# Substitutions in an antibody Fv against a helix-turn-helix protein

The surface covered by the binder lay mainly along a helix near the N-terminus of a DNA-binding helix-turn-helix protein from Anaerofustis stercorihominis. It mixed hydrophobic and charged side chains, and extended to the following loop and a helical patch near the C-terminus.

Target sequence: MKIEEAFSIRIKYLLKEKGMTAEELSKKSDVSLNYINKLITGTAKNLHIQEMGQISIAFEMPLHEFLDDEVFHHLETKYTKK

Starting Fv: VH: EVQLQESGPSLVKPSQTLSLTCSVTGDSVTKKLWSWIRKFPGNKLEYMGYIAVNGNTYYHPSLKSRISITRDTSKNQYYLQLNSVTTEDTATYYCARSFLDYWGQGTSVTVSS VL: DIVLTQSPATLSVTPGDSVSLSCRASQSVGRFLHWYQQKSHESPRLLIKYVSFSLSGIPSRFSGSGSGTDFTLSINSVETEDFGMYFCQQDYSWLSTFGGGTKLEIK

Computed backbone of the complex, before any changes:
């Protein structure tokens, strides 16, 4: 799984489950809507750990729980790409 | 361990309101997203709508004027109400959790005079 | 609405055969495509989520592949308990939809 796809899946999952819109997430996390939309579509050029922390707090979870999902277990990188 | 069970009438007359209950054990109706799905004669599945953790609801556009999904925290139940039914609402109705990883047994509902 | 077209409608096979079930989306759904099995008189059972992620307890003979608009559920060496209906589902859009199903039956 590409890391961009994993964040897309995780964020869309939590938005649906919590009943939140991308606009509401942007306001609650203080992360730009443009960046959130890029995360949702899997097109964000850079993944910013500070913004992931802010997003996790907006979902009312610590960052380690936000990242604790099976989509992150076997990420493709330039070293493990298959 | 997680179990869902639908209950309600098996026969409803046209123009009446269909009311179904999903009883949940092993999980909380306020800590997950909960869905209603129905299967028509001929094996066609339709996602009817859901209630999210914050209580917001989402409904299939074709049902939006007739459908209501609610929950009762004290009973750990959630509900489907479908108004003004016709014979086209004859189906097996399922409740399901989040990613549809747990489904109820299903309840057959016939709409007929 | 995103329409999911499953083919074939019916697939008749002998136990031990390997088969592929097709699901085609009317527009791209990314990886938001899931597969369900429903046996007679049972509720649907989630087999595969996000194209290729098998749930715990699903036999390894089930696998999923594809991307975008074209998806496949593969069953390697069909067993007698595998006969029944198979549905694909997308939840890419706010309106989730199901395919029409493929019936896997004994030849």
């Amino acid at each position: 799984m590409k890391i961009e796809e994993a964040f897309s899946i995780r964020i869309k999952y939590l938005l649906k489950e919590k009943g939140m819109t991308a606009e509401e997430l942007s306001k609650k996390s203080d992360v730009s809507l443009n960046y959130i939309n890029k995360l949702i579509t899997g097109t964000a050029k850079n993944l910013h750990i500070q913004e992931m922390g802010q997003i996790s707090i907006a979902f009312e979870m610590p960052l380690h729980e936000f990242l604790d999902d099976e989509v992150f277990h076997h990420l493709e990188t330039k070293y493990t790409k298959k | 361990e997680v179990q869902l069970q639908e209950s309600g009438p098996s026969l409803v007359k046209p123009s009446q309101t269909l009311s179904l209950t999903c009883s949940v054990t092993g999980d909380s109706v306020t800590k997950k997203l909960w869905s209603w799905i129905r299967k028509f004669p001929g094996n066609k599945l339709e996602y009817m709508g859901y209630i999210a953790v914050n209580g917001n609801t989402y409904y299939h556009p074709s049902l939006k004027s007739r459908i209501s999904i609610t929950r009762d925290t004290s009973k750990n139940q959630y509900y489907l109400q479908l108004n003004s039914v016709t014979t086209e609402d004859t189906a097996t109705y399922y409740c399901a959790r989040s990613f549809l990883d747990y489904w109820g047994q299903g309840t057959s509902v016939t709409v007929s005079s | 609405d995103i329409v999911l077209t499953q083919s074939p409608a019916t697939l008749s096979v002998t136990p031990g055969d390997s088969v592929s079930l097709s699901c085609r989306a009317s527009q791209s759904v990314g990886r938001f495509l899931h597969w369900y099995q429903q046996k007679s008189h049972e509720s649907p059972r989630l087999l595969i989520k996000y194209v290729s992620f098998s749930l715990s307890g699903i036999p390894s003979r089930f696998s999923g592949s594809g991307s975008g608009t074209d998806f496949t559920l593969s069953i390697n060496s069909v067993e007698t308990e595998d006969f029944g209906m198979y549905f694909c589902q997308q939840d890419y859009s706010w309106l989730s939809t199901f395919g029409g199903g493929t019936k896997l039956e004994i030849k």

All structures and binding outcomes described here were computed, and none was measured. Numbering is sequential along each chain; binder residues carry VH or VL, and unprefixed residues belong to the target.

Initially, VH covered Y13 and the stretch from K16 to G19, while VL covered M1, E5, I9, K12, E70 and V71. Each trial was built on and compared with the best design so far, termed the template.

## Trial 1: VL F32S and VL Y50K

VL F32 in CDR-L1 lay against I9 and K12, and VL Y50 in CDR-L2 against I9. With serine and lysine in their places, the variant underperformed in silico. The lysine touched I9 and V71 and formed a salt bridge with E70, but the serine made no lasting contact. The new charge pair apparently could not offset the lost aromatic packing.

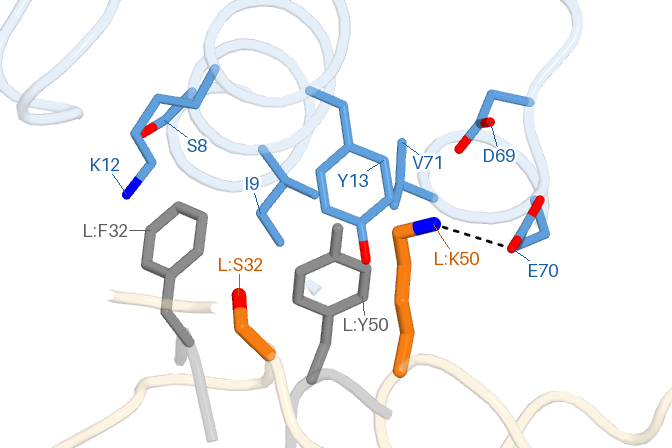
VL Y50K and VL F32S near S8, I9, K12, Y13, D69, E70 and V71, with old side chains gray, new ones orange and target residues blue. These views use one predicted model apiece and draw its polar contacts as dashes; the text follows the consensus of the predictions, so the two can differ.

## Trial 2: VH V53P and VH F99S

Proline replaced VH V53 in CDR-H2, which shared a backbone hydrogen bond with E17, and serine replaced VH F99 in CDR-H3, which rested on Y13. The pair underperformed severely in silico, and the complex could not be modelled reliably. Proline lacks an amide hydrogen and serine offers little packing surface, so either could have been responsible.

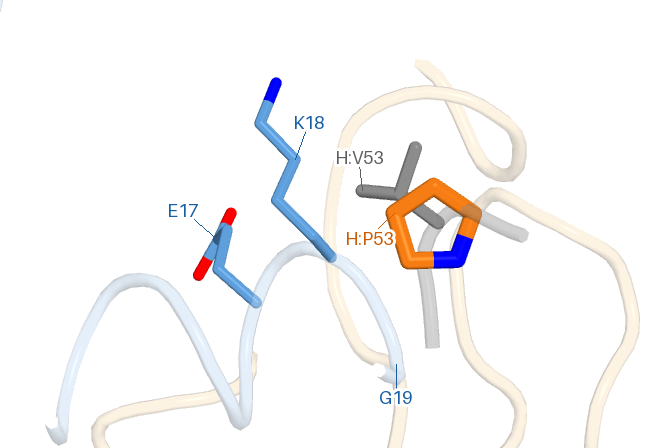
VH V53P beside target E17, K18 and G19.

## Trial 3: VH L33D and VL F32E

Acidic residues replaced VH L33 in CDR-H1, which touched K16 and E17, and VL F32, which touched I9 and K12. In silico, this design greatly underperformed the template. No dependable binding arrangement emerged. Despite the nearby lysines, carboxylates may have been poorly accommodated beside E17 or I9.

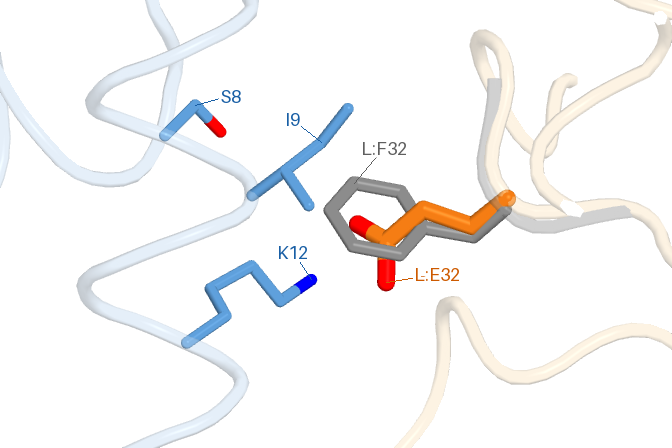
VL F32E, superimposed on the earlier design's pose, with target S8, I9 and K12.

## Trial 4: VH F99W and VL K49Y

VH F99, against Y13, became tryptophan, and framework residue VL K49, salt-bridged to E70, became tyrosine. The variant underperformed by a wide margin in silico. Tryptophan still met Y13, whereas tyrosine only grazed E70. Loss of the salt bridge was a plausible cause, although the bulkier indole may also have contributed.

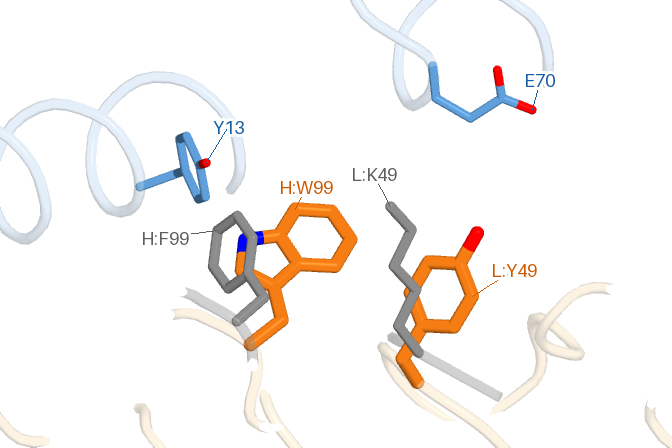
VH F99W and VL K49Y with target Y13 and E70.

## Trial 5: VL F32Y and VL W94P

VL F32, on I9 and K12, gained a hydroxyl, while proline replaced VL W94, a CDR-L3 residue without persistent target contact. This variant outperformed the starting design in silico and became the template.

Tyrosine kept both contacts, and proline made no stable ones. Elsewhere, VH S98 gained a hydrogen bond to E17 and VH V53 reached K18, while VL Y92 lost its backbone hydrogen bond to K12. A subtle repositioning of the Fv may have helped, but neither substitution could be credited alone.

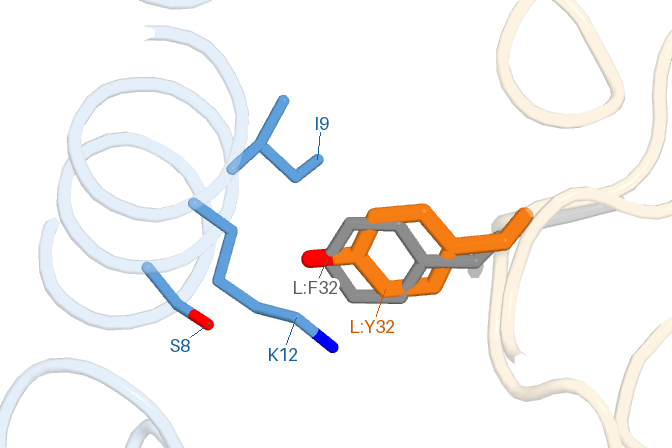
VL F32Y beside target S8, I9 and K12.

## Trial 6: VH N54Q and VH F99N

VH N54 in CDR-H2 hydrogen-bonded to the backbone of K18 and G19, and VH F99 now touched Y13 and K16. Substituting glutamine and asparagine left the computed performance about level. The longer glutamine only brushed the loop, while asparagine stayed on Y13. A new VH L33 backbone hydrogen bond to E17 and a VL K49 salt bridge with D69 may have compensated.

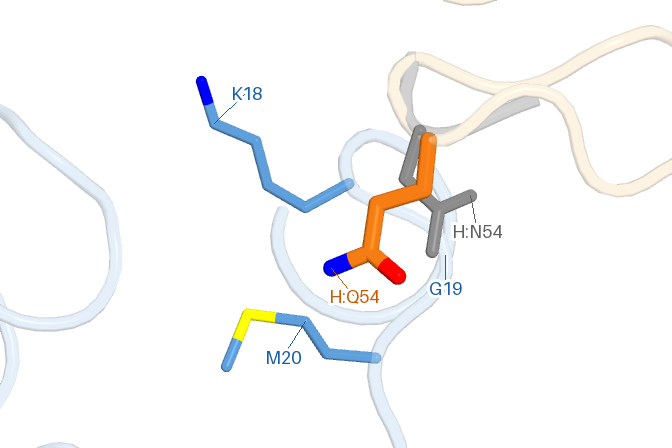
VH N54Q with target K18, G19 and M20.

## Trial 7: VH N56E and VH F99L

Glutamate replaced VH N56, a CDR-H2 hydrogen-bond partner of the G19 backbone, and leucine replaced VH F99 against Y13 and K16. The result roughly matched the template in silico. Glutamate lost the hydrogen bond and leucine retained only Y13, suggesting that neither that bond nor the aromatic ring was essential.

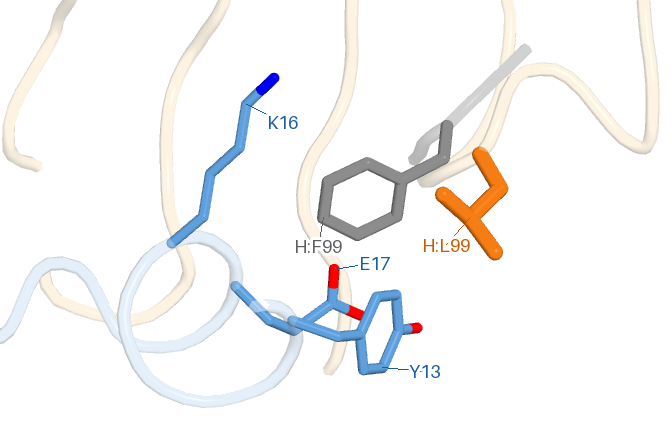
VH F99L near target Y13, K16 and E17.

## Trial 8: VH F99L and VL Y50H

VH F99, on Y13 and K16, again became leucine, this time with histidine replacing VL Y50 on I9. Predicted performance was essentially unchanged. Leucine held Y13, histidine held I9, and VH L33 gained a backbone hydrogen bond to E17. A smaller ring seemed sufficient against I9.

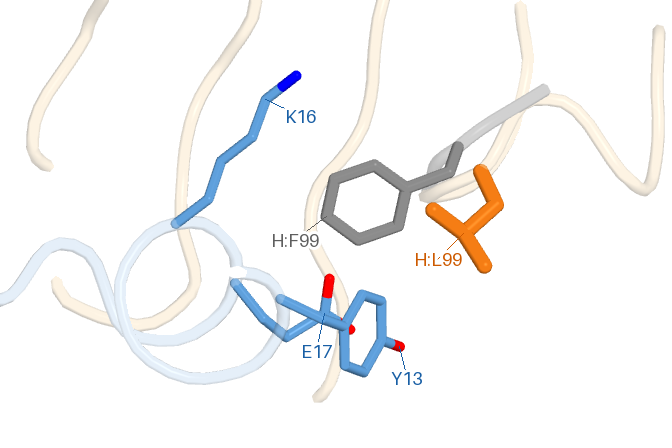
VH F99L shown with target Y13, K16 and E17.

## Trial 9: VH A52V and VL Y32F

VH A52 in CDR-H2, which skimmed K16 through G19, became valine, and VL Y32, on I9 and K12, reverted to phenylalanine. In silico, the variant was comparable to the template. Valine reached G19 and phenylalanine kept I9, but VH N56 lost its bond to G19 and VH N54 its packing on K18. With VL P94 gaining a backbone hydrogen bond to K16, the changes perhaps cancelled out.

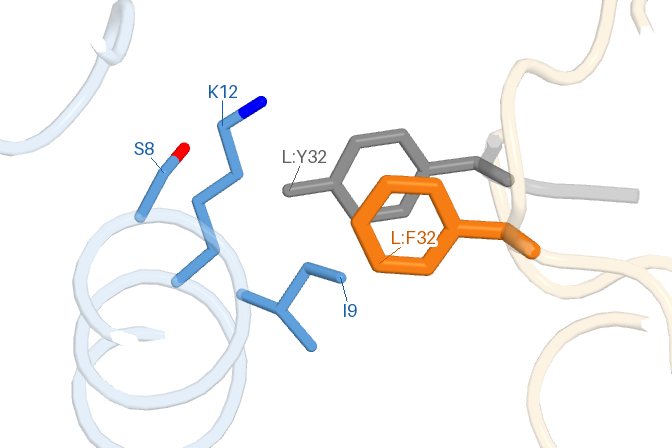
VL Y32F beside target S8, I9 and K12.

## Trial 10: VH F99L and VL F53I

Leucine replaced VH F99 on Y13 and K16, and isoleucine replaced VL F53 in CDR-L2, on M1 and V71. The combination outperformed the template in silico, and both substitutions were carried forward.

Isoleucine added E70 to the M1 and V71 contacts, leucine stayed on Y13, and VH L33 gained a backbone hydrogen bond to E17. Because VH F99L had appeared in two neutral pairs, a better fit of the branched isoleucine was a reasonable inference, although it was never tested alone.

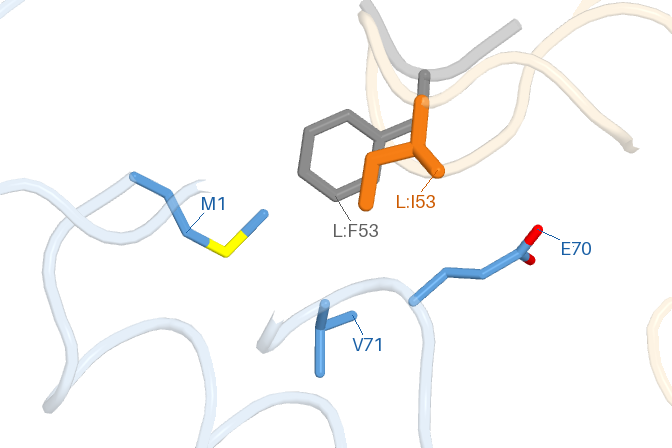
VL F53I with target M1, E70 and V71.

## Trial 11: VH L33V and VL Y32W

VH L33, against K16 and E17, was shortened to valine, and VL Y32, against I9 and K12, was enlarged to tryptophan. The design underperformed the new template in silico. Tryptophan added S8 and valine kept its neighbours, but hydrogen bonds from VH 33 and VH S98 to E17 disappeared, as did the backbone bond between VH N54 and K18. These losses probably outweighed the extra packing.

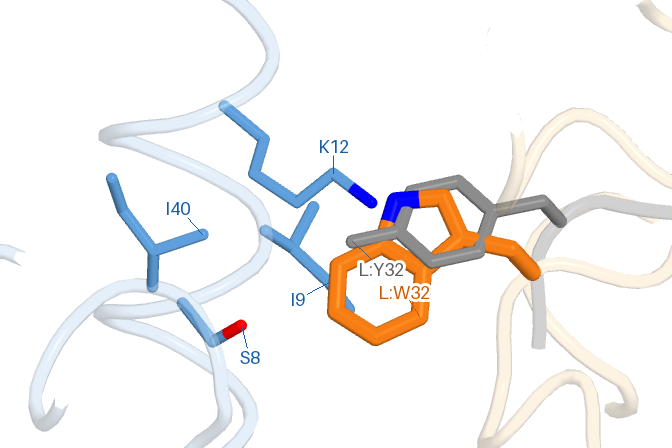
VL Y32W near target S8, I9, K12 and I40.

## Trial 12: VH Y50H and VL Y32D

Histidine replaced VH Y50 in CDR-H2, which lay on K16, and aspartate replaced VL Y32 on I9 and K12. The computed outcome was about the same as the template's. Histidine preserved the K16 contact, while aspartate exchanged packing for a salt bridge with K12, apparently an even trade.

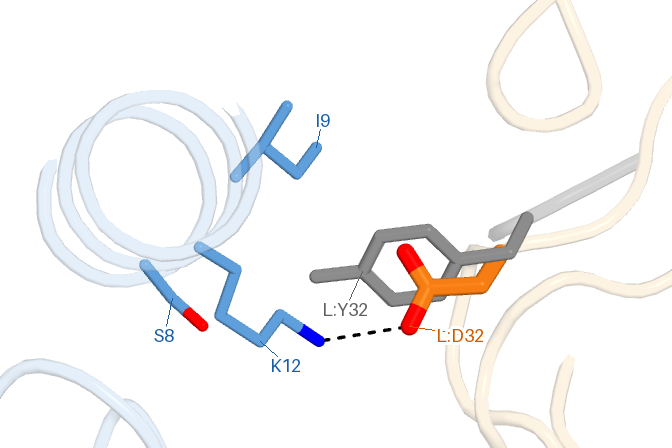
VL Y32D beside target S8, I9 and K12.

## Trial 13: VL Y32F and VL L55V

VL Y32, on I9 and K12, lost its hydroxyl, and VL L55, a CDR-L2 residue with no sustained target contact, became valine. The variant kept pace with the template in silico. Phenylalanine retained both contacts and valine remained unengaged. Together with trial 9, this suggested that the hydroxyl mattered little.

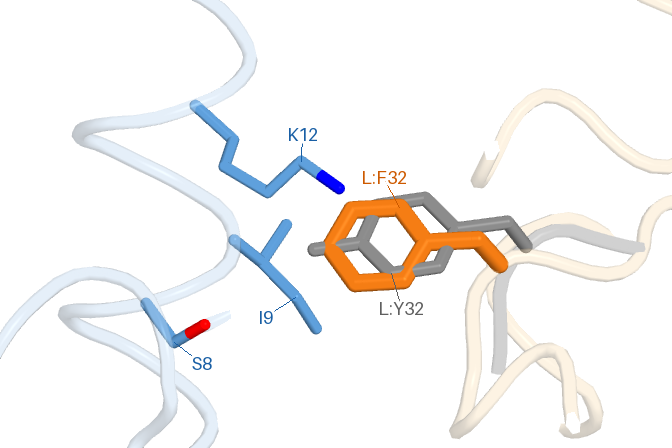
VL Y32F shown with target S8, I9 and K12.

## Trial 14: VH K32R and VL L55M

Arginine replaced VH K32 in CDR-H1, which scarcely reached E17, and methionine replaced the unengaged VL L55. No appreciable difference appeared in silico. Contacts were also unchanged, as might be expected for conservative substitutions at the periphery.

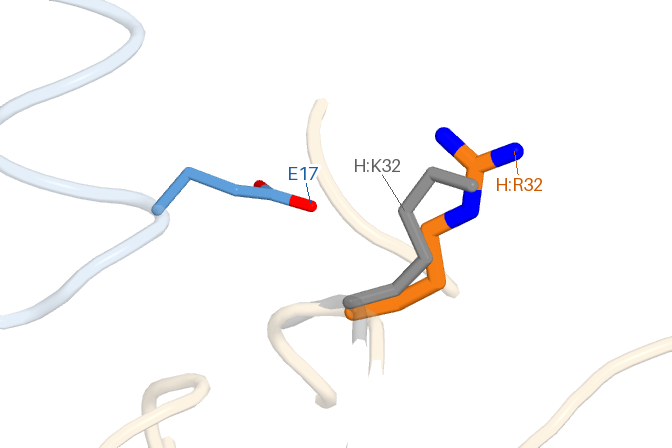
VH K32R near target E17.

## Trial 15: VH S98V and VL R31N

VH S98 in CDR-H3, which touched Y13 and hydrogen-bonded to E17, became valine, while VL R31 in CDR-L1, on M1, became asparagine. This pair underperformed drastically in silico and yielded no trustworthy model of the complex. Valine's lack of a hydroxyl for E17 offered one explanation, but removal of the arginine could not be excluded.

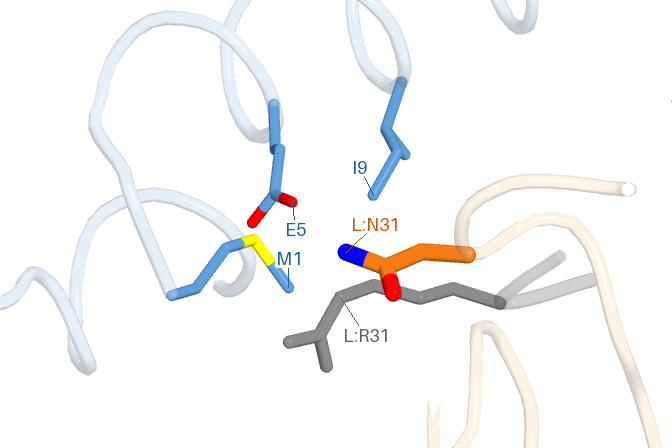
VL R31N with target M1, E5 and I9.

## Trial 16: VH L33F and VL D91Y

Aromatic residues replaced VH L33, on K16 and E17, and VL D91 in CDR-L3, in marginal contact with K16. In silico, the variant underperformed heavily. Phenylalanine added Y13 and tyrosine lay against K16, yet the three hydrogen bonds lost in trial 11 vanished again. The added bulk may have displaced VH from the helix end.

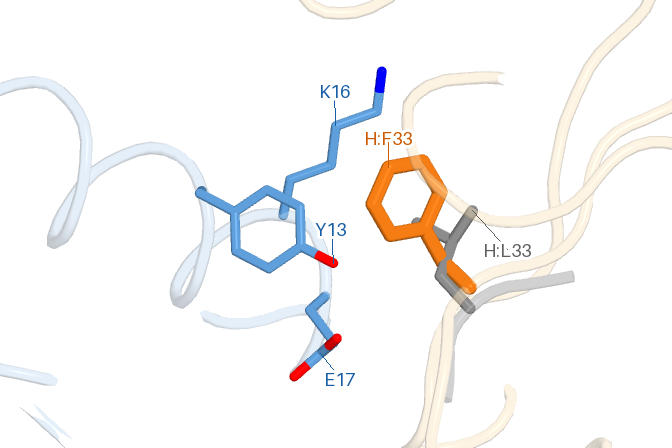
VH L33F beside target Y13, K16 and E17.

## Trial 17: VH L33H and VL I53M

VH L33, on K16 and E17, became histidine, and VL I53, on M1, E70 and V71, became methionine. The design markedly underperformed the template in silico. Both residues kept their packing partners, but backbone hydrogen bonds from VH 33 to E17 and VH N54 to K18 were lost. Histidine may have fitted poorly, although the contacts did not fully explain so large a decline.

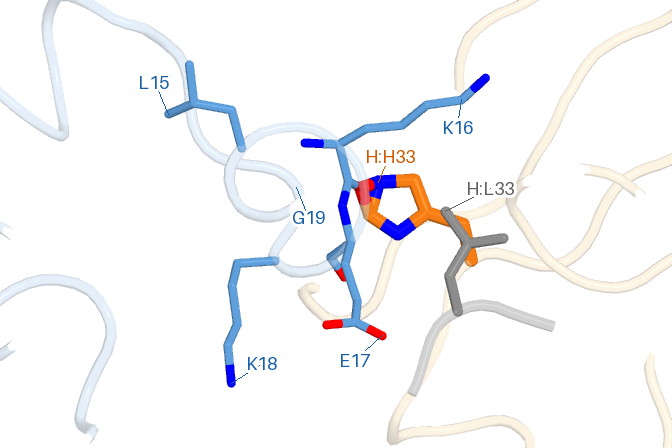
VH L33H near target L15, K16, E17, K18 and G19.

## The resulting design and its interface

The best design overall was that of trial 10, which carried VH F99L, VL F32Y, VL F53I and VL W94P. It outperformed the starting Fv in silico, and its interface was predicted with confidence.

Final Fv: VH: EVQLQESGPSLVKPSQTLSLTCSVTGDSVTKKLWSWIRKFPGNKLEYMGYIAVNGNTYYHPSLKSRISITRDTSKNQYYLQLNSVTTEDTATYYCARSLLDYWGQGTSVTVSS VL: DIVLTQSPATLSVTPGDSVSLSCRASQSVGRYLHWYQQKSHESPRLLIKYVSISLSGIPSRFSGSGSGTDFTLSINSVETEDFGMYFCQQDYSPLSTFGGGTKLEIK

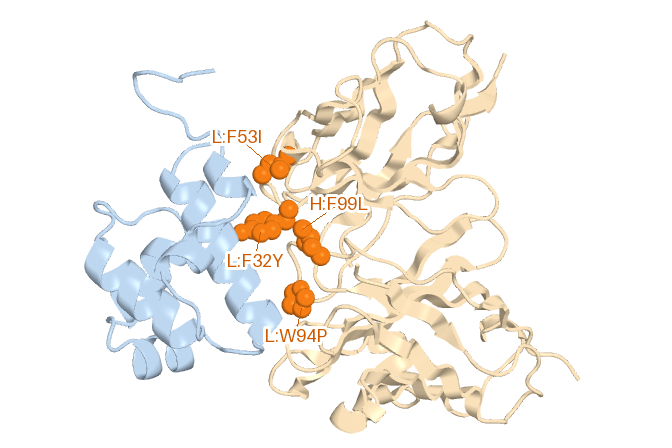
The final complex, with the target pale blue, the binder pale orange and side chains that differ from the start as orange spheres.

The predictions favored a binder that hydrogen-bonded to the end of the target helix and the adjoining loop. VH L33, VH V53 and VH S98 engaged E17, and VH N54 engaged K18 and G19. Leucine at VH 33 appeared especially worth keeping, since every pair that replaced it underperformed, whether with aspartate, valine, phenylalanine or histidine. A small hydrogen-bond donor seemed suited to VH 98. VH 54 and VH 56 were more permissive, and VH 50 accepted tyrosine or histidine against K16. Against Y13, VH 99 accommodated leucine, phenylalanine or asparagine, whereas serine and tryptophan appeared only in much poorer designs.

In VL, the predictions favored tyrosine or phenylalanine at position 32 against I9 and K12, with aspartate tolerated as a partner for K12. They also favored a ring at VL 50 on I9, isoleucine at VL 53 among M1, E70 and V71, and lysine at VL 49 opposite E70.

Because substitutions were always paired, the cautions remained inferences. The predictions disfavored designs with proline at VH 53, with serine, glutamate or tryptophan at VL 32, with tyrosine at VL 91, or without VL R31 or VL K49. Extra packing from larger aromatic residues brought no predicted benefit when hydrogen bonds to E17 and K18 were lost.